# Designing a minibinder against ribosomal protein mL53

This site on large ribosomal subunit protein mL53, from Taphrinales, sets exposed aromatic and aliphatic side chains among arginines and lysines. A binder has to cover the greasy surface while leaving those charges either paired or within reach of water. The starting point is a helical minibinder of 85 residues.

Target sequence, possibly one domain of the protein: MLLTKYLSAVSASFSPFARSSKSARLFLTLLVKETARQANPTKITTQLLPLQRFIQGSPPVASGLLKVTYKDGKVMELDCSGKPINSVVEMVNTHSKTLQLKEQTS

Starting binder: DLYVDVIEKVFKEFFKDNPKVVKKIEKVVKRYKKTGDEDVFNKEMQDVLEYIIKYLKKKGMSPEEINNFLIKMIFKVDEEYEEFN

Predicted structure:
Amino acid sequence: MLLTKYLSAVSASFSPFARSSKSARLFLTLLVKETARQANPTKITTQLLPLQRFIQGSPPVASGLLKVTYKDGKVMELDCSGKPINSVVEMVNTHSKTLQLKEQTS
Amino acid sequence: DLYVDVIEKVFKEFFKDNPKVVKKIEKVVKRYKKTGDEDVFNKEMQDVLEYIIKYLKKKGMSPEEINNFLIKMIFKVDEEYEEFN
């Protein structure tokens, strides 16, 4: 289960419908569903690569990248290409569980 | 229950008022089903999405609105595909 309580922001860059961006897209789907039930929802931003120049005239950036910002200020950058969604969730949850334990013992 | 079949269905629902988009997506999906060529599919899909962006700009949508619309459409495809599989 994705722990969204300790995430302040998530930024994603992906190519539409590309197989290499599947886990990043699935992660965002889980995030949207889970954070909607929170009083302080996680801020979510997305960039559609390589279409960004046709939308905003921006130069291309890496595809399949997640940038996760936690409420303690930690930033984690993940390349999700080649990773199953469960692995991405576990990697994001690792620090969240540390913050959860600190909250419970404070 | 192919991912491309869901793409075609969703594009037809979102753009039923634009026969050019519908015809374009039908051709992309048909070719992919015949060839299985991921590189051709990705290129042709990019071309369709560029056409859609120009269409939405012509209808007065801002760059931010277009981005959010395309994100919604992509997530709709992924959501329907996961329910089906």
């Amino acid at each position: 289960m994705l722990l969204t309580k300790y995430l302040s922001a998530v930024s994603a860059s992906f190519s539409p419908f590309a197989r290499s961006s599947k886990s990043a897209r699935l992660f965002l789907t889980l995030l949207v569903k889970e954070t909607a039930r929170q009083a302080n929802p996680t801020k979510i931003t997305t960039q559609l690569l390589p279409l960004q120049r046709f939308i905003q005239g921006s130069p291309p950036v890496a595809s399949g990248l997640l940038k996760v910002t936690y409420k303690d200020g930690k930033v984690m950058e993940l390349d999700c290409s080649g990773k199953p969604i469960n692995s991405v969730v576990e990697m994001v949850n690792t620090h969240s569980k540390t913050l959860q334990l600190k909250e419970q013992t404070s | 229950d192919l991912y491309v079949d869901v793409i075609e269905k969703v594009f037809k629902e979102f753009f039923k008022d634009n026969p050019k988009v519908v015809k374009k997506i039908e051709k992309v999906v048909k070719r992919y089903k015949k060839t299985g060529d991921e590189d051709v599919f990705n290129k042709e899909m990019q071309d369709v999405l560029e056409y859609i962006i120009k269409y939405l700009k012509k209808k007065g949508m801002s760059p931010e609105e277009i981005n959010n619309f395309l994100i919604k459409m992509i997530f709709k495809v992924d959501e329907e595909y996961e329910e089906f599989n």

All structures and binding changes here are computed rather than measured, and reflect how a predictive model rates each variant's interface. Each design mutates the running best, initially the starting binder. Target residues are labelled as such, and all others belong to the binder.

## Design 1

With Tyr3→Phe, Glu50→Leu, Ile71→Val and Phe75→Leu, the binder is predicted to bind the target more readily. Glu50 lies against target Phe54, whereas leucine also reaches target Leu51, plausibly a better match for this nonpolar patch. The smaller Val71 still meets target Thr46 and Leu48, and Leu75 still meets target Arg25 and Leu28. Phe3 stays on target Phe17 but gives up the tyrosine's hydrogen bond to target Arg25. No single mutation can take the credit, and all four carry forward.

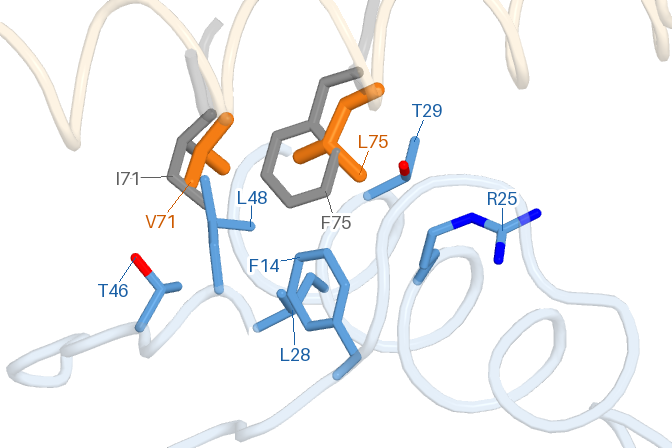
Phe75→Leu and Ile71→Val near target Arg25, Leu28, Thr46 and Leu48, with old side chains gray, new ones orange and target residues blue. Throughout, dashed lines are the polar contacts of just the one model drawn; the text counts only contacts that most of the models share.

## Design 2

For the Ile74→Thr variant, the predicted strength of binding shrinks. Ile74, in helix 4, rests against target Pro16, Phe17 and Leu48. Threonine leaves target Leu48, reaches target Phe14 and Arg25, and hydrogen-bonds to the backbone of target Phe17. The binder also shifts, and helix 3 loses contacts with target Leu51 and Ile55, which may outweigh the new bond. Ile74 stays.

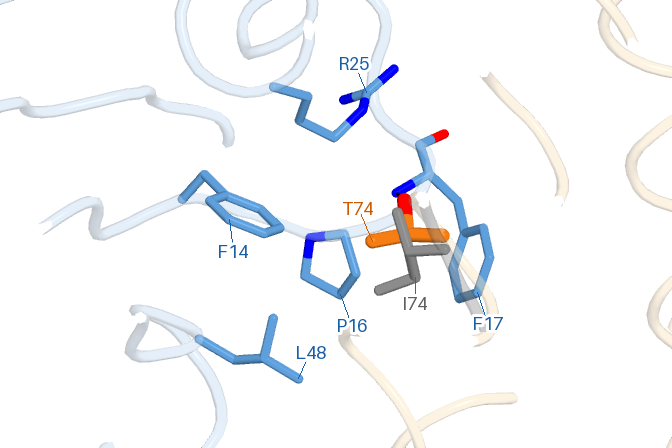
Ile74→Thr among target Phe14, Pro16, Phe17, Arg25 and Leu48.

## Design 3

The predicted effect of Leu50→Arg, Asn67→Ser and Leu70→Met is that binding gets weaker. Arg50 abandons the leucine's contacts with target Leu51 and Phe54, and the shorter Ser67 loses the asparagine's hydrogen bonds to target Thr46. Met70 meets target Leu48 as leucine does. Either loss could explain the result, and the running best stands.

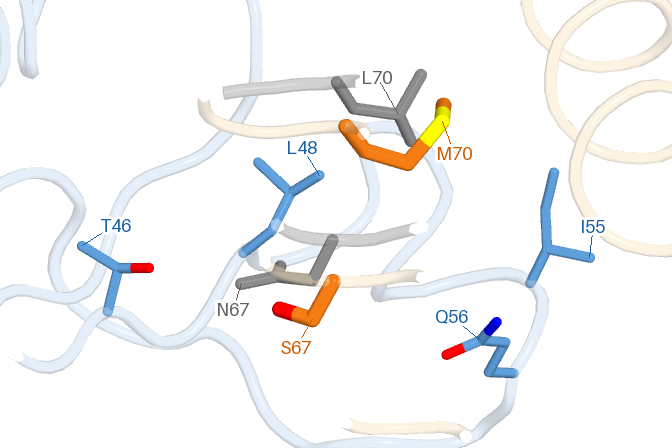
Asn67→Ser and Leu70→Met with target Thr46, Leu48, Ile55 and Gln56.

## Design 4

After Gln46→Glu, Glu79→Ala and Tyr81→His, the binder is expected to bind about as before. Glu46 lies on target Pro50 just as glutamine does. Ala79 loses most of the glutamate's contact with target Thr29, and either ring at position 81 only grazes target Lys22. These positions appear tolerant, but the mutations are not kept.

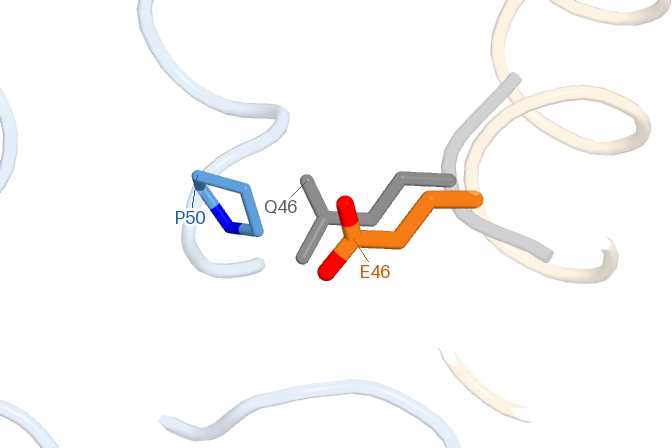
Gln46→Glu beside target Pro50.

## Design 5

Modelled engagement of the target by the Ile66→Glu, Leu70→Phe, Glu79→Lys and Glu82→Leu variant wanes sharply. In the running best, these helix 4 positions touch target Ile55, Leu48, Thr29 and Leu26 respectively, and Glu82 pairs with target Lys22. The variant cannot be placed reliably, so its contacts are unknown. A charge beside target Ile55 and the removal of a salt bridge are both possible causes. Nothing carries forward.

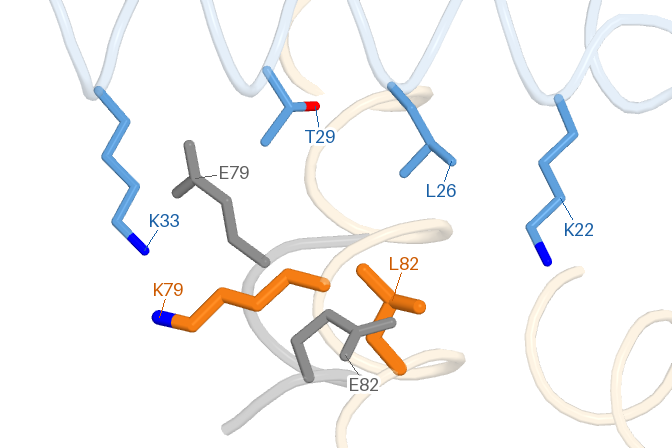
Glu82→Leu and Glu79→Lys with target Lys22, Leu26, Thr29 and Lys33.

## Design 6

Carrying Phe11→Trp, Glu38→Tyr and Pro63→Phe, the binder is predicted to bind less readily. Trp11 remains on target Phe17. Tyr38 trades a salt bridge with target Arg19 for packing against it and a hydrogen bond to the backbone of target Phe17. Pro63 meets target Ile55 and Gln56, while Phe63 spreads over target Leu51, Phe54 and Ile55. Leu49 and Leu50 lose target Leu51, so the added bulk may displace useful packing. The design is set aside.

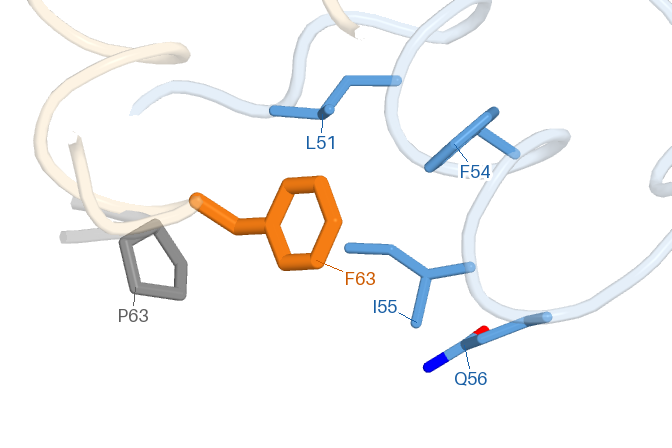
Pro63→Phe with target Leu51, Phe54, Ile55 and Gln56.

## Design 7

For the Glu38→Leu, Asp78→Glu and Glu82→Asp variant, computed binding strength falls steeply. The original acids form salt bridges with target Arg19, Arg25 and Lys22 respectively. Leucine removes one charge, and the other mutations alter a carboxylate's reach. That may upset the pairing, although there is no trustworthy structure to confirm it. The running best is unchanged.

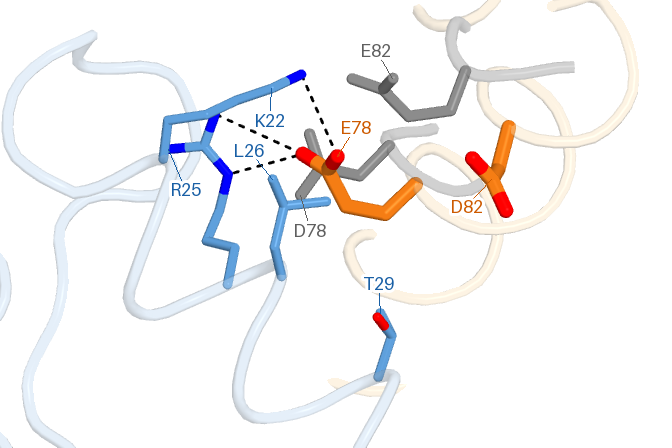
Asp78→Glu and Glu82→Asp near target Lys22, Arg25, Leu26 and Thr29.

## Design 8

Together, Val21→Ile, Gln46→Glu, Ile74→Thr and Asp78→Val are expected to weaken binding. Position 21 makes no lasting target contact. Glu46 turns from target Pro50 to a salt bridge with target Arg53, while Val78 touches target Arg25 without the aspartate's charge pairing. Thr74 loses target Phe17 and Leu48. The binder shifts and sheds contacts with target Leu51 and Ile55, echoing design 2 and casting suspicion on the threonine. None is kept.

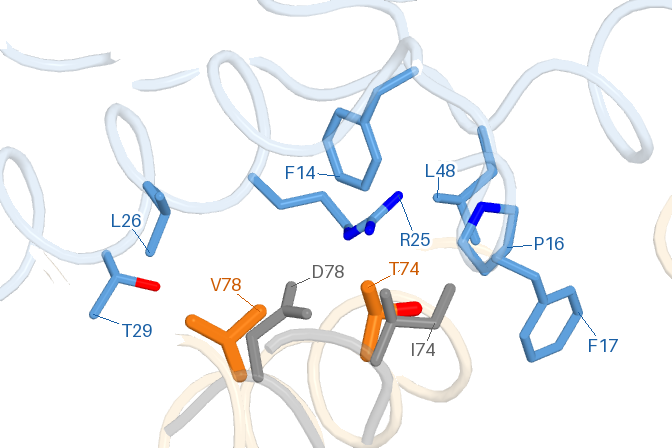
Ile74→Thr and Asp78→Val with target Pro16, Phe17, Arg25 and Leu48.

## Design 9

After Gln46→Glu, Leu70→Ile and Asp78→Thr, the binder is predicted to bind more tightly. Glu46 and Ile70 keep their predecessors' partners, target Pro50 and Leu48. Thr78 gives up the salt bridge to target Arg25 but nestles against target Arg25, Leu26 and Thr29. Nearby, Val71 gains target Phe14 and Leu75 gains target Thr29, though some other helix 4 contacts lapse. Threonine's methyl group may suit this target helix better than a charge does, but its effect is not isolated. This becomes the running best.

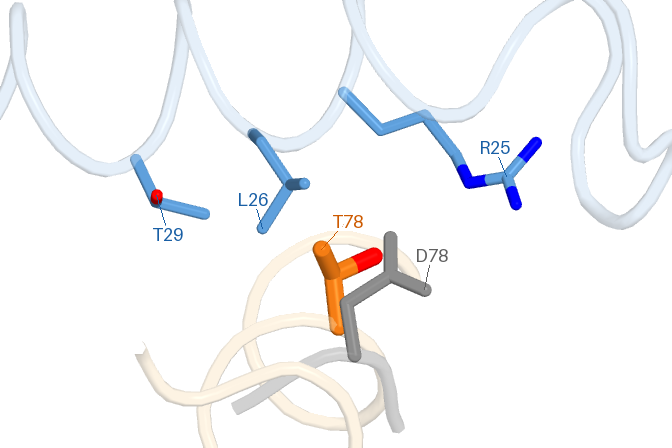
Asp78→Thr against target Arg25, Leu26 and Thr29.

## Design 10

Predicted engagement by the Val21→Ile, Asn42→Ile and Ile74→Thr variant drops greatly. Ile21 again has no steady partner. Ile42 reaches target Phe17 and Ala18, where asparagine makes no lasting contact. Thr74 keeps target Pro16 and adds target Phe14 and Arg25, while Ile66 loses target Ile55 and Leu75 loses target Thr29. Given design 2, threonine is a plausible cause and could mask the other mutations' effects. The design is dropped.

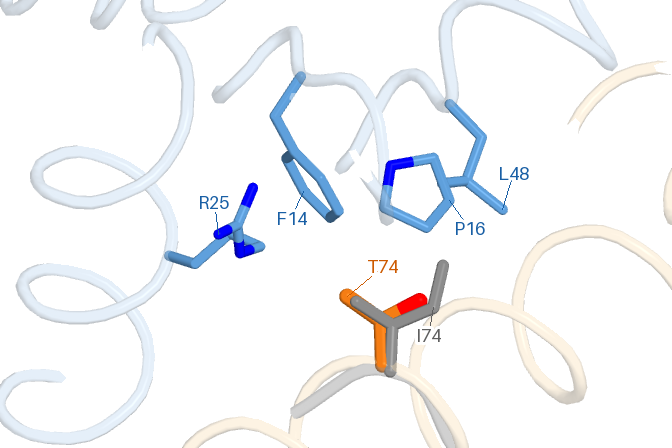
Ile74→Thr with target Phe14, Pro16, Arg25 and Leu48.

## Design 11

With Ile53→Val, Pro63→Asp and Glu82→Tyr, the modelled binder binds far less readily. The shorter Val53 holds target Leu51 but loses target Ile55, and Asp63 puts a charge against that isoleucine in place of proline's ring. Tyr82 keeps target Leu26 and adds target Lys22. Leu50 and Ile66 lose target Leu51 and Ile55 respectively, suggesting poorer coverage of the nonpolar patch. The running best stands.

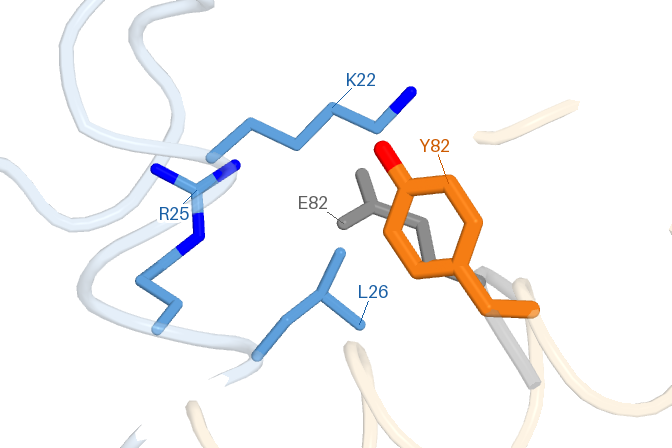
Glu82→Tyr near target Lys22, Arg25 and Leu26.

## Design 12

For Ile74→Thr alone, now on the running best from design 9, predicted binding strength shrinks drastically. Threonine adds target Phe14 and Arg25 to the isoleucine's contact with target Pro16, yet Leu49 and Leu50 both lose target Leu51. A small polar residue here seems to disturb packing elsewhere, so extra local contacts are a poor guide. Isoleucine is retained.

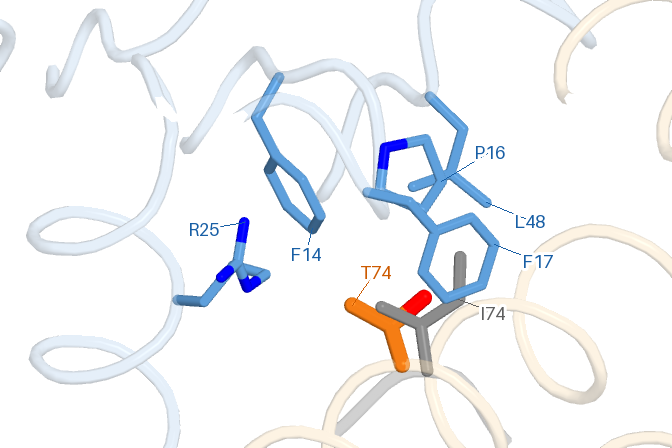
Ile74→Thr beside target Phe14, Pro16, Phe17, Arg25 and Leu48.

## Design 13

The combination of Ile53→Leu, Lys57→Leu, Glu64→Gly and Val71→Ala is predicted to weaken binding greatly. Position 53 exchanges target Ile55 for target Phe54, and Leu57 cannot make the lysine's hydrogen bond to the backbone of target Phe54. Ala71 falls short of target Phe14. Gly64 loses only a glancing contact with target Gln56, though glycine can destabilize a helix. Several losses may add up, and none of the mutations is adopted.

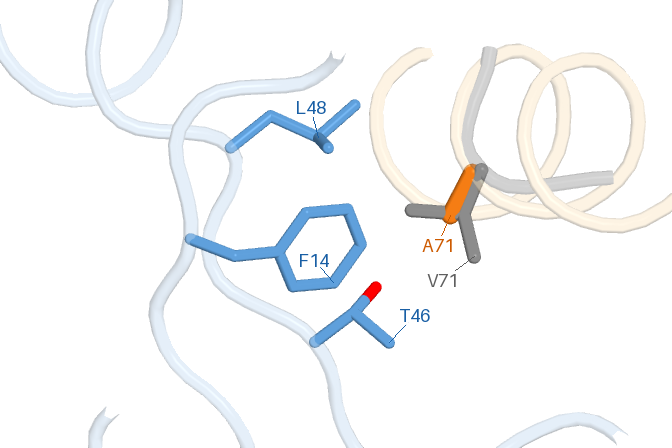
Val71→Ala with target Phe14, Thr46 and Leu48.

## Design 14

After Glu46→Gln, Pro63→Leu and Ile74→Trp, the binder is expected to bind far more loosely. In the running best, Glu46 touches target Pro50, Pro63 touches target Ile55 and Gln56, and Ile74 touches target Pro16. No dependable arrangement emerges for the variant. Tryptophan may be too large for position 74, but the contacts cannot establish that. The design is discarded.

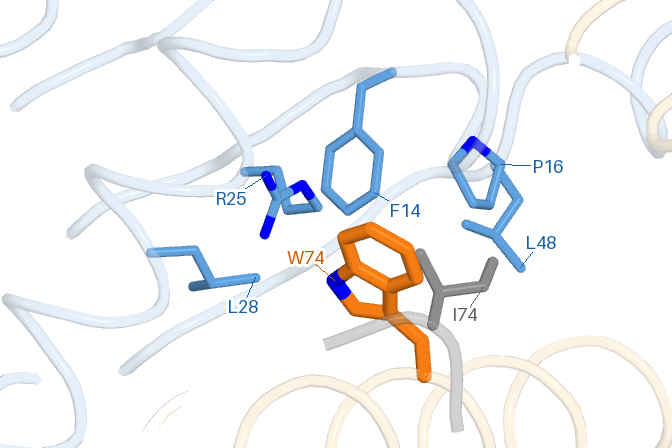
Ile74→Trp among target Phe14, Pro16, Arg25, Leu28 and Leu48.

## Design 15

Computed engagement by the Phe3→Leu, Pro63→Val, Glu82→Ala and Phe84→Leu variant wanes severely. Beforehand, Phe3 meets target Phe17, Pro63 meets target Ile55 and Gln56, Glu82 meets target Leu26, and Phe84 meets target Leu26 and Leu30. Trimming several edges at once may remove too much contact, but the variant's placement is too uncertain to tell. Nothing carries forward.

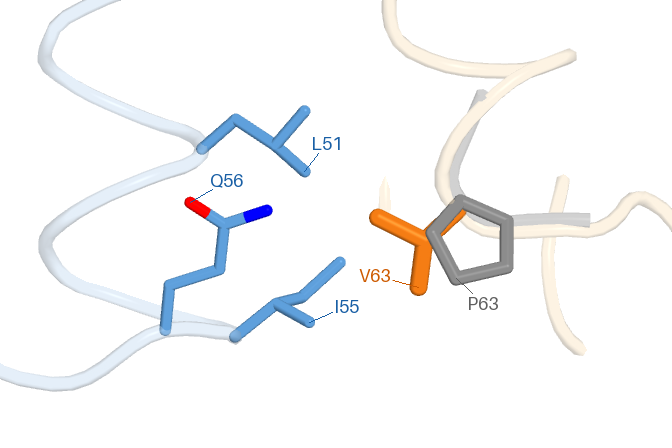
Pro63→Val near target Leu51, Ile55 and Gln56.

## Design 16

Bearing Phe11→Tyr, Glu46→Arg, Leu49→Met and Glu82→Asp, the binder is predicted to bind much less readily. Tyr11 only brushes target Phe17, and Ile7 loses that ring too. Arg46 leaves target Pro50, Met49 swaps target Pro16 for target Phe17, and the shorter Asp82 scarcely reaches target Leu26. Packing seems to loosen in several places, and the running best remains.

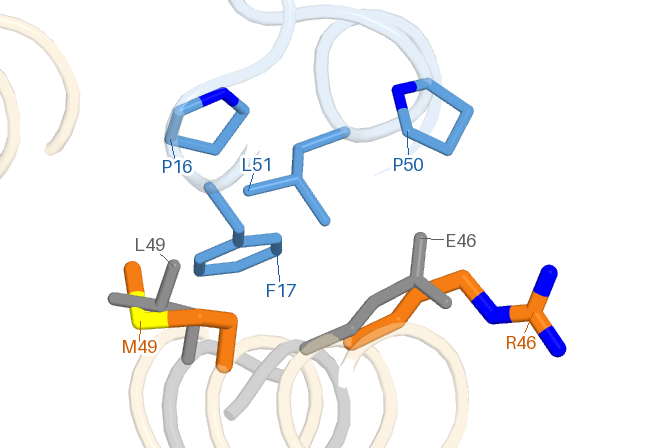
Leu49→Met and Glu46→Arg with target Pro16, Phe17, Pro50 and Leu51.

## Design 17

For the Asn42→Ile variant, the predicted strength of binding grows. Asn42, in helix 3, has no steady target partner, whereas isoleucine packs against target Phe17, although Phe3 loses its contact with the ring. A branched hydrocarbon probably improves the nonpolar pocket around it. The result also suggests that this mutation's companions account for the drop in design 10. Ile42 joins the running best.

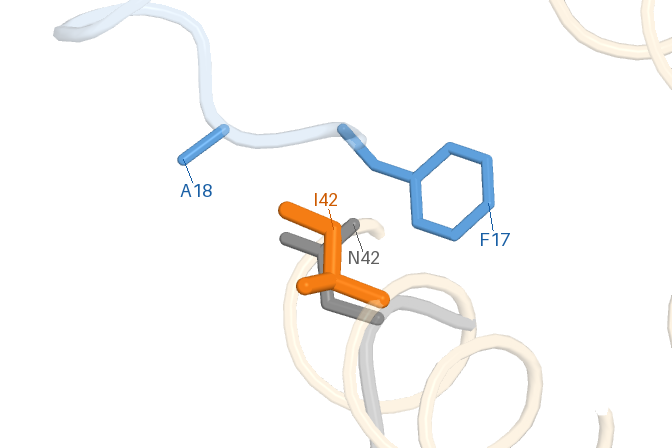
Asn42→Ile beside target Phe17 and Ala18.

## Design 18

The modelled effect of Phe41→Trp is that binding gets much weaker. Phe41 makes no lasting target contact, while tryptophan hydrogen-bonds to the backbone of target Phe17. Further along helix 3, Leu49 loses target Pro16 and Leu51, and Lys57 loses its hydrogen bond to target Phe54. The larger ring may nudge the helix out of place. Phe41 stays.

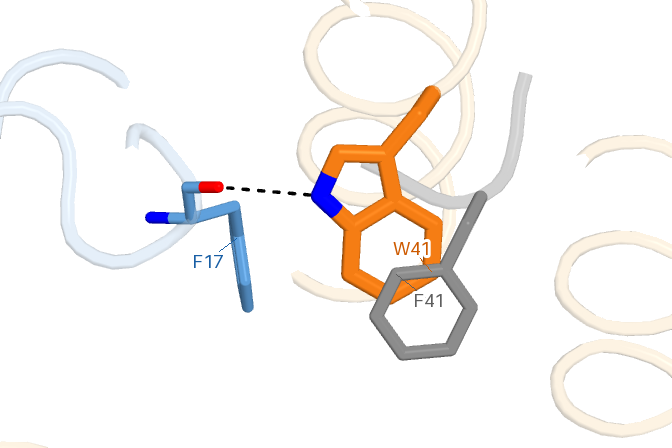
Phe41→Trp next to target Phe17.

## The final binder

Design 17 is the overall best, with predicted binding far stronger than that of the starting binder. It carries Tyr3→Phe, Asn42→Ile, Gln46→Glu, Glu50→Leu, Leu70→Ile, Ile71→Val, Phe75→Leu and Asp78→Thr, and its interface is modelled with confidence.

Final sequence: DLFVDVIEKVFKEFFKDNPKVVKKIEKVVKRYKKTGDEDVFIKEMEDVLLYIIKYLKKKGMSPEEINNFIVKMILKVTEEYEEFN

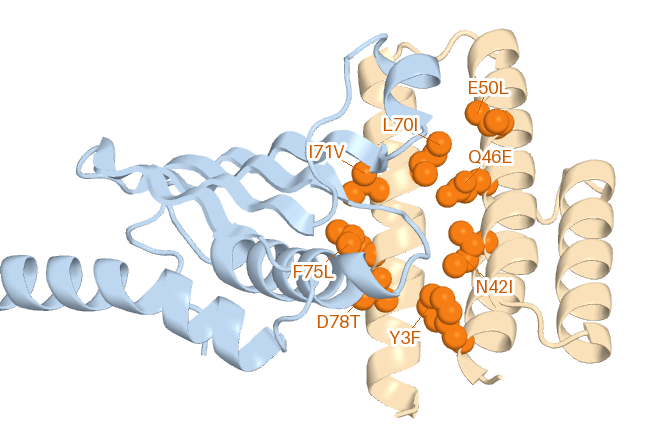
The final complex, with the target pale blue, the binder pale orange and side chains that differ from the start as orange spheres.

## What this target wants

The predictions favor a nonpolar pocket around target Phe17, built from Ile7, Phe11, Ile42, Met45, Leu49 and Ile74. Single mutations give the clearest evidence: isoleucine is preferred to asparagine at position 42 and to threonine at position 74.

They also favor aliphatic cover for target Leu51, Phe54 and Ile55, supplied by Leu49, Leu50, Ile53, Pro63 and Ile66. Lost contact with target Leu51 recurs among the designs predicted to bind more weakly. Along helix 4, Ile70 and Val71 cover target Leu48, while Leu75 and the compact Thr78 fit around target Arg25 and Thr29.

Polar partners complete the modelled interface. Glu38 and Glu79 pair with target Arg19 and Lys33, and Lys57 and Asn67 hydrogen-bond to the target backbone at Phe54 and Thr46 respectively. A salt bridge to target Arg25 appears dispensable.

The predictions disfavor tryptophan at position 41 and, less certainly, charges on the nonpolar patch or replacement of Pro63 or Glu82, since those changes are tested only in combination. Throughout, they favor preserving broad nonpolar packing over gaining a hydrogen bond at its expense.